The target was an ankyrin repeat-containing domain from Phytophthora cactorum: MDGAAAGNHLEVVKWFSAHRSGGCTTAAMDGAAANGHLEMAQWLHEHRVEGCTTAAMDAAGTNGHLDVVKWLHEHRSEGCTTAAMDGAAGSGAFEVLQWLHCNRTEGCSSEAMNYAAGAGLLKIIQWLHRYRH

The starting design was a 74-residue minibinder: NEEDEEEIERLKKDIKVLERILNSPDMQGEGDALTRKAIQRLLIKKKKELKRVRKRSGYSDDSTDTSKKKKKKS

Folding the sequences together gives this model.
């Protein structure tokens, strides 16, 4: 079930859930979130109890899936770590970076600037210097 | 040309920003060493590009085309 959820195979996930075969873990929602599969994450939320970890929002943020990040914020309680903002900064996901800054409290680490500088993302470098110092 | 002039100004602005950040007091800690190095590499890259664009712009500089002081010899 976890692999099918990460791959956005909703009919396969529904089949496994109905037959109670194959283990579902937090990796299902974490993987769906990481890959931007909002409907899958919503389905797992409504029909399963396993939930997710901070990896869901961290990876969704790193991969630029703002709709998933917002949904996790509003409907889940697991939250994120500094990896969400650090990853968004390094990946160029500027809208996600700004949203996390305004709506979450976990913040970023010094890796946010290191990653942004390593990727040559000047706009994000300037933003981090202004708003995260 | 105008494109080169705009790129030169953008590169100058980028360089100023990077130098300001690199020289900021909050960037001088021992924990900032990797970040300082990454910014330094980016700064070097921008300075090389500026030099390249200026050299290109100098070769196409109007100083040879717009020498208006002398008419063609009659």
């Amino acid at each position: 079930m976890d692999g099918a959820a990460a791959g956005n195979h909703l009919e396969v996930v529904k089949w496994f859930s109905a037959h109670r075969s194959g283990g579902c873990t937090t990796a299902a929602m974490d993987g769906a979130a990481a890959n931007g599969h909002l409907e899958m994450a919503q389905w797992l939320h409504e029909h399963r109890v396993e939930g997710c970890t901070t990896a869901a929002m961290d990876a969704a943020g790193t991969n630029g899936h703002l709709d998933v990040v917002k949904w996790l914020h509003e409907h889940r309680s697991e939250g994120c770590t500094t990896a969400a903002m650090d990853g968004a900064a390094g990946s160029g996901a500027f809208e996600v970076l700004q949203w996390l800054h305004c709506n979450r409290t976990e913040g970023c680490s010094s890796e946010a600037m290191n990653y942004a500088a390593g990727a040559g993302l000047l706009k994000i470098i300037q933003w981090l210097h202004r708003y995260r110092h | 040309n105008e494109e080169d002039e705009e790129e030169i100004e953008r590169l100058k602005k980028d360089i100023k920003v990077l130098e300001r950040i690199l020289n900021s007091p909050d960037m001088q800690g021992e924990g900032d060493a990797l970040t300082r190095k990454a910014i330094q590499r980016l700064l070097i890259k921008k300075k090389k590009e500026l030099k390249r664009v200026r050299k290109r712009s100098g070769y196409s500089d109007d100083s040879t085309d717009t020498s208006k002081k002398k008419k063609k010899k009659s």

The site comprised target S110, E111, M113, N114, A117, L122, I125, Q126 and H129 in helices, and G120 and H133 in loops. Throughout, residues numbered above 100 belong to the target and the rest to the binder. All structures and effects on binding were inferred by computation, and none was measured.

At the start, the binder's first helix set D14 and L18 against L122, V17 against Q126, and I21 against I125 and H129. Its second helix placed T35 on M113 and N114, A38 on A117, and L42 on G120. Each variant was built on, and compared with, the best design so far, called the incumbent.

The first substitution was I39L, in the second helix, where isoleucine only grazed A117. In this binder, I39L was predicted to boost binding, and it was carried forward. The leucine packed against A117 and I125, while A38 lost its packing on A117. Leucine branches one carbon farther from the backbone than isoleucine, which probably helped it reach this nonpolar patch.

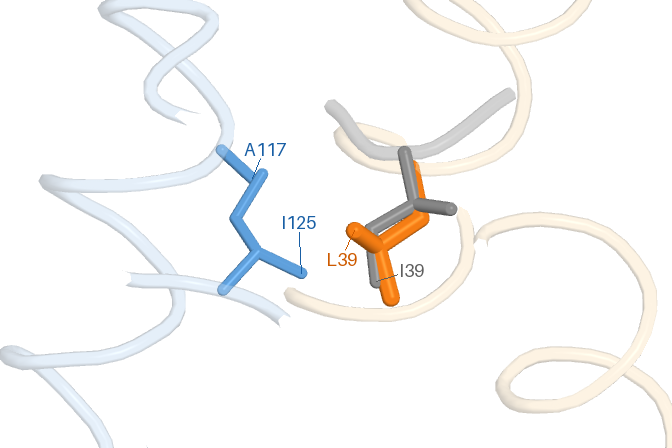
I39L beside target A117 and I125, with the old side chain gray, the new one orange and target residues blue. These views use one predicted model apiece and draw its polar contacts as dashes; some don't hold up in repeat predictions, and the text doesn't count them.

L42R replaced the leucine lying against G120. The model indicated a much weaker interface, and the incumbent stayed. No reliable binding pose emerged, so no new contacts could be read. Glycine has no side chain, leaving a surface that a nonpolar group can cover closely, and a long, charged arginine was probably ill suited to that role.

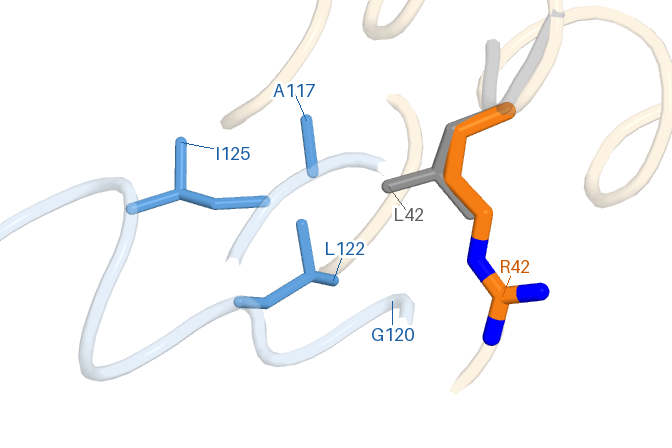
L42R with target A117, G120, L122 and I125.

L34A and L39R came together in the second helix, where L34 brushed N114 and L39 packed on A117 and I125. One would expect this variant to bind far more weakly than the incumbent, and it was dropped. Its position on the target was uncertain. Burying a charge in the nonpolar patch was a plausible cause, though neither substitution was tested alone.

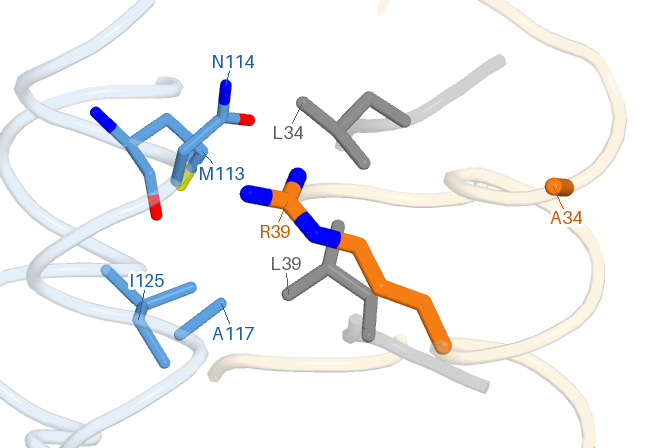
L39R and L34A, laid onto the earlier design's pose, with target M113, N114, A117 and I125.

The next variant combined T35S with L39Y. T35 packed on M113 and hydrogen-bonded to N114, while L39 rested on A117 and I125. The pair was predicted to reduce binding sharply and was set aside, with no dependable pose to inspect. Serine lacks threonine's methyl group, and tyrosine is much bulkier than leucine, so lost packing, crowding or both may have contributed.

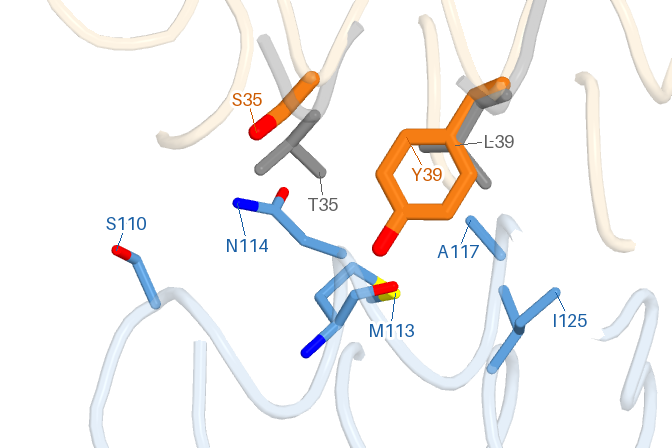
L39Y and T35S, laid onto the earlier design's pose, with target S110, M113, N114, A117 and I125.

I21Q changed the first-helix residue that packed against I125 and H129. The modelled interface weakened greatly, so isoleucine was retained. The variant could not be placed with confidence. A polar amide pays a price for leaving water, and glutamine probably found nothing here to repay it.

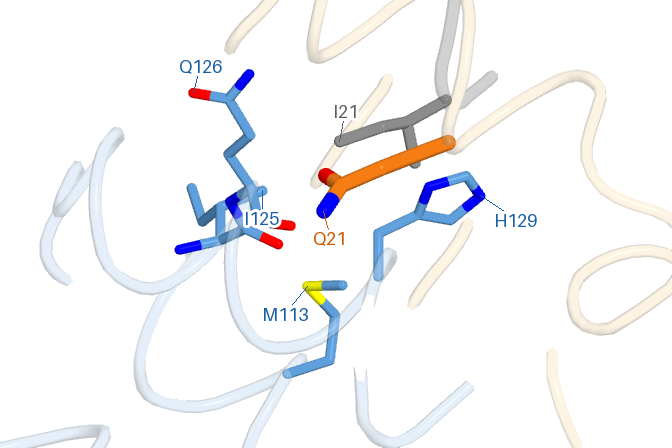
I21Q, laid onto the earlier design's pose, with target M113, I125, Q126 and H129.

T35N altered the threonine that lay on M113 and hydrogen-bonded to N114. One would expect this variant to bind more tightly, and it became the incumbent. The asparagine formed hydrogen bonds to the target backbone at S110 and N114 and packed on M113 and N114. Its amide extends farther than threonine's hydroxyl and can both donate and accept hydrogen bonds, which likely suited this partly polar surface.

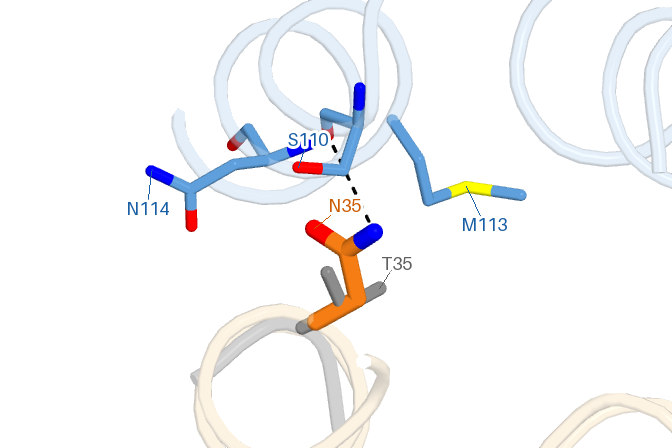
T35N with target S110, M113 and N114.

D14L replaced a first-helix aspartate that packed against L122. In this binder, it was predicted to cut binding severely and was not kept. No trustworthy pose was found. The contacts did not explain this, since leucine would seem a natural partner for L122. A nonpolar neighbour alone was evidently a poor guide to what the position needed.

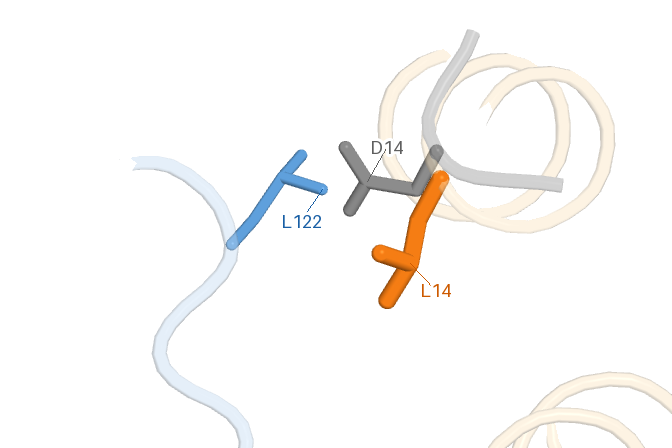
D14L next to target L122.

L42I exchanged the leucine on G120 for its isomer. According to the model, the interface became far weaker, and the incumbent stood. The pose was again uncertain. Since isoleucine is also nonpolar and arginine had fared poorly too, the position seemed to need leucine's shape as well as its chemistry.

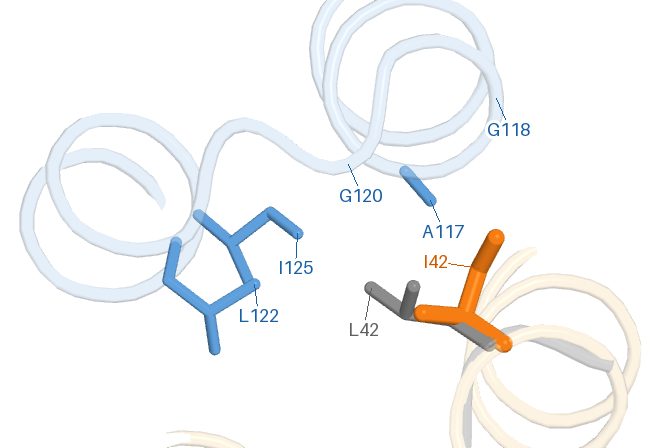
L42I with target A117, G118, G120, L122 and I125.

A38S was then paired with L42I. A38 lightly touched N114 and A117, and L42 covered G120. One would expect much weaker binding than with the incumbent, and the pair was discarded. It yielded no reliable pose. L42I alone had already been enough for such a loss, so little could be learned about serine at position 38.

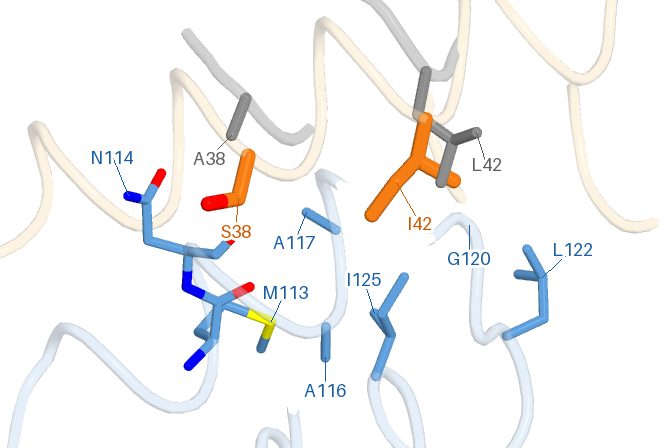
L42I and A38S, laid onto the earlier design's pose, with target M113, N114, A116, A117, G120, L122 and I125.

M27P and D65E changed two loop residues, neither in steady contact with the target. Together they were predicted to reduce binding and were not adopted. The new residues made no steady contact either, although L42 gained packing on A117. The contacts did not account for the decline. Proline might have constrained the loop between the first two helices, but its effect was not isolated.

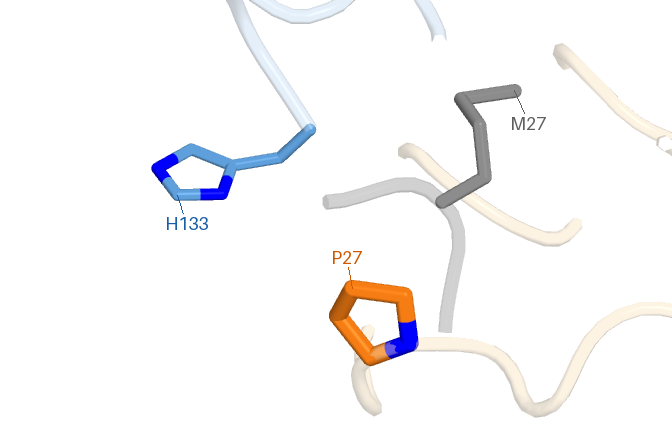
M27P near target H133, with the old binder laid onto the new pose.

E6A removed a charge early in the first helix, at a residue with no lasting target contact. The model left the interface about as strong as before, and the incumbent remained. The alanine also stayed clear of the target, which probably explained the indifference.

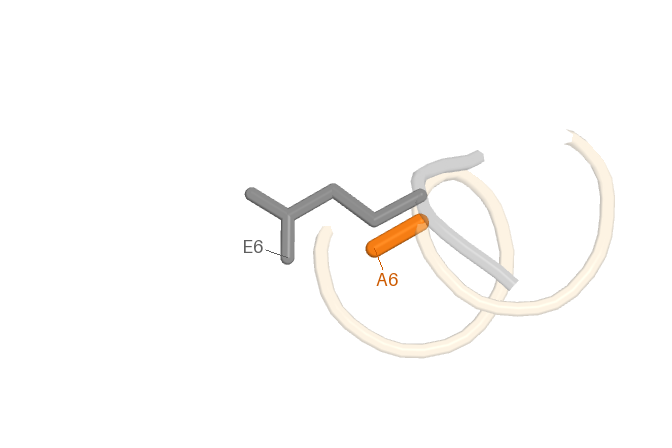
E6A, with no target residue close enough to be drawn.

D26E lengthened a loop aspartate that hydrogen-bonded to H133. One would expect this variant to bind about as tightly as the incumbent, which kept its place. The glutamate packed against H133 instead of hydrogen-bonding to it. Either the two interactions were of similar worth, or this peripheral contact mattered little.

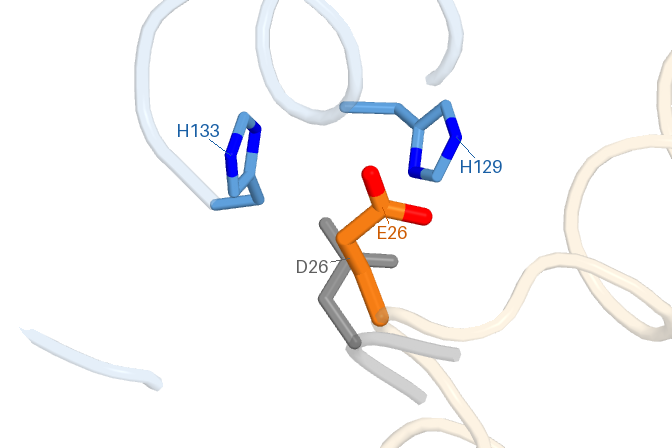
D26E with target H129 and H133.

N35Y replaced the asparagine that hydrogen-bonded to the backbone of S110 and N114 and packed on M113 and N114. In this binder, it was predicted to reduce binding drastically, so asparagine stayed. The variant had no well-defined pose. A large aromatic ring probably could neither fit the space used by threonine and asparagine nor reproduce their hydrogen bonds.

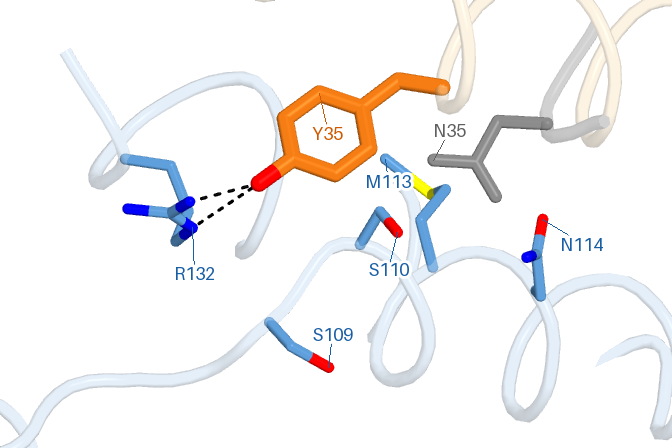
N35Y with target S109, S110, M113, N114 and R132.

N23R and L34R introduced two arginines. N23, in the first helix, had no steady target contact, and L34 only skimmed N114. The model indicated a stronger interface, and both were carried forward in a new incumbent. R34 formed a salt bridge with E111, whereas R23 made no steady contact. The charge pair was the likeliest explanation, but no variant separated the two substitutions.

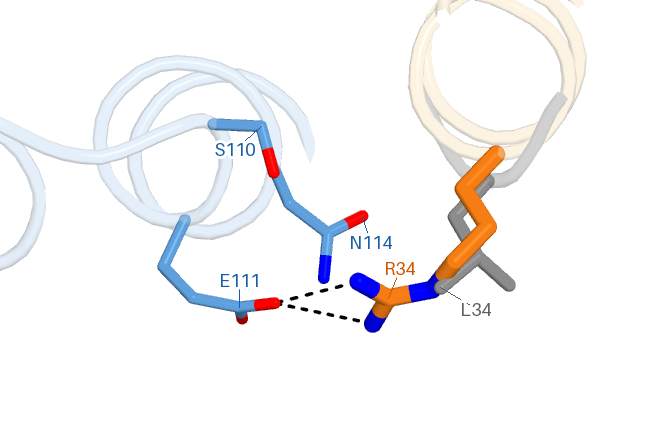
L34R with target S110, E111 and N114.

D26S came with K72L. In this incumbent D26 only brushed H129 and H133, and K72, in the third helix, had no regular contact. One would expect roughly unchanged binding, and the pair was not taken up. S26 brushed the same histidines, and L72 remained out of contact. Together with D26E, this suggested that position 26 was tolerant.

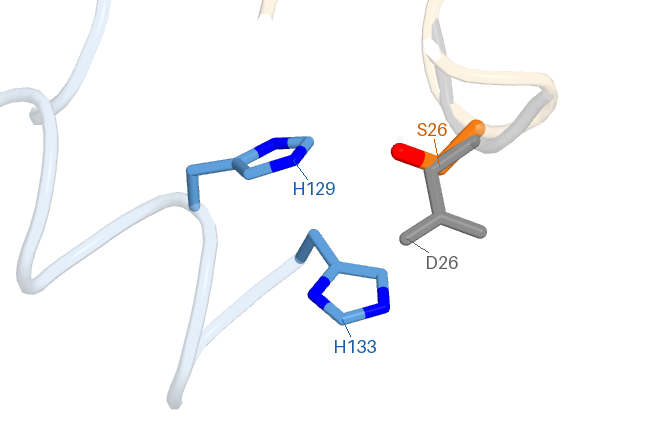
D26S with target H129 and H133.

D61P altered a residue in the loop after the second helix, with no persistent target contact. It was predicted to make little difference to binding, and the incumbent held. The proline gained no contact, and its backbone restriction was apparently harmless so far from the site.

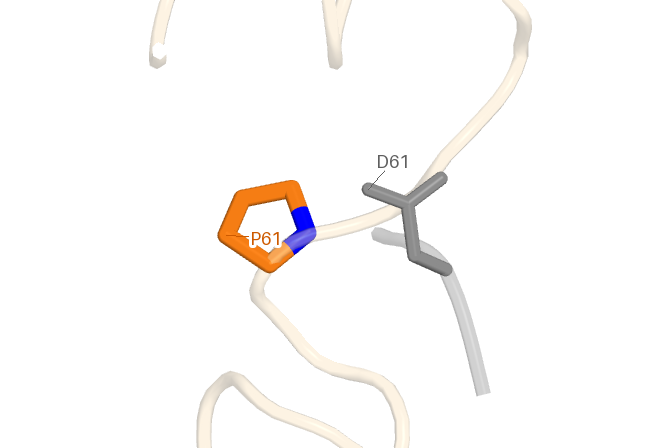
D61P, with the old binder laid onto the new pose and no target residue close enough to be drawn.

E7L, in the first helix, was combined with T64D, in a loop. Neither original residue touched the target steadily. The modelled interface stayed about as strong, and the incumbent was retained. Neither replacement engaged the target. I21 lost its packing on I125, a shift that the contacts did not explain and that carried no evident cost.

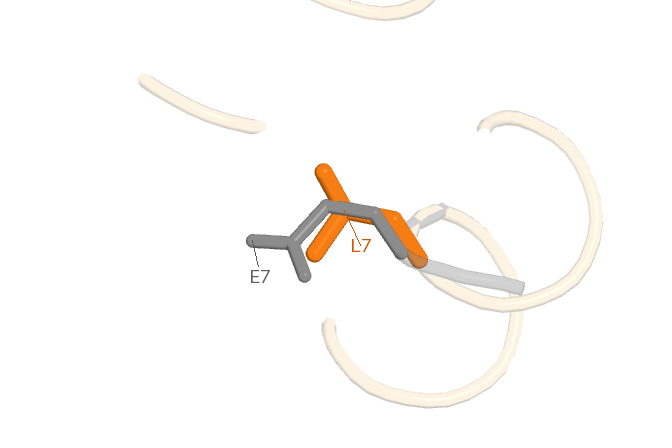
E7L, with no target residue near enough to be drawn.

E30P changed a glutamate at the start of the second helix that lacked steady target contact. One would expect this variant to bind about as well as the incumbent, which remained in place. P30 made no steady contact either. Proline disrupts the middle of a helix but is often accommodated in the first turn, which may explain the tolerance.

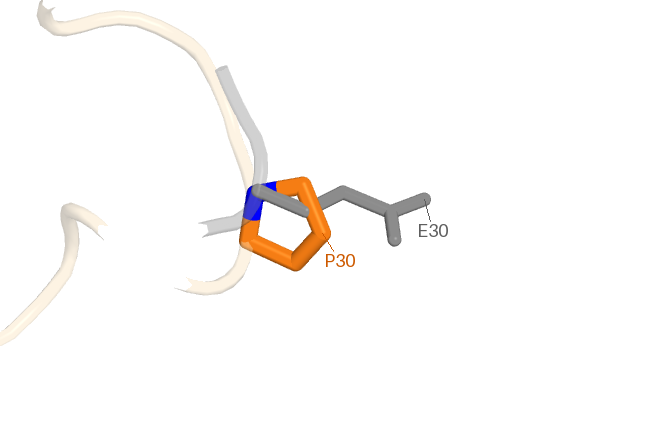
E30P, with no target residue close enough to be drawn.

E6A returned alongside R54N, late in the second helix. Neither E6 nor R54 had a stable target contact. The pair was predicted to leave binding essentially unaltered and was not kept. Both new residues stayed off the interface, suggesting that these charges contributed little to recognition.

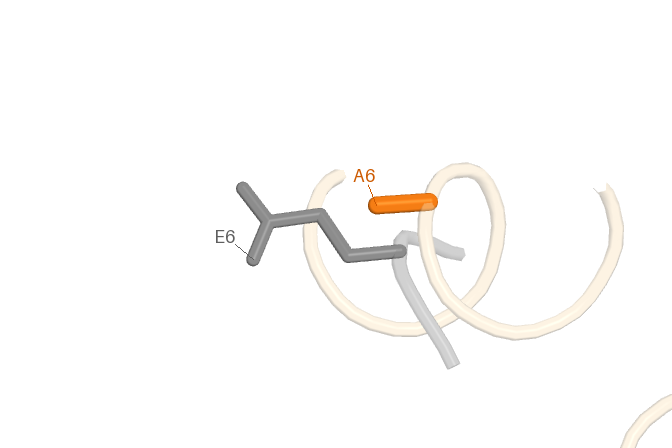
E6A, shown with no target residue because none is close enough.

The best design overall carried N23R, L34R, T35N and I39L: NEEDEEEIERLKKDIKVLERILRSPDMQGEGDARNRKALQRLLIKKKKELKRVRKRSGYSDDSTDTSKKKKKKS

It was predicted to bind far better than the starting design, with a confidently modelled interface. The first helix retained its starting contacts, with V17 also reaching L122, and the loop residue S24 hydrogen-bonded to H129. In the second helix, L39 packed on M113 as well as A117 and I125.

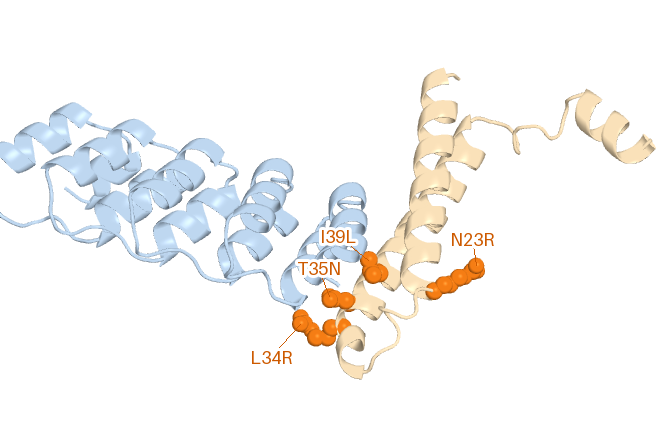
The whole final complex, with the target pale blue, the binder pale orange and side chains that differ from the start as orange spheres.

For this target, the predictions favored a closely fitted nonpolar centre: leucine at binder position 39 against M113, A117 and I125, leucine at 42 over G120, and isoleucine at 21 against I125 and H129. Beside it, they favored a compact hydrogen-bonding residue at 35, with asparagine the best of those tried against S110 and N114. Arginine at 34, facing E111, was also favored, although it was only tested together with R23. Aspartate at 14 was preferred to leucine beside L122, while V17 and L18 supplied packing but were never varied.

The predictions argued against glutamine at 21, tyrosine at 35, and arginine or even isoleucine at 42. Arginine and tyrosine at 39 and proline at 27 were suspect, though each appeared only with a second substitution. Changes at position 26 and at most positions away from the site offered no predicted gain, leaving shape and chemistry at the interface as the main guides to a better design.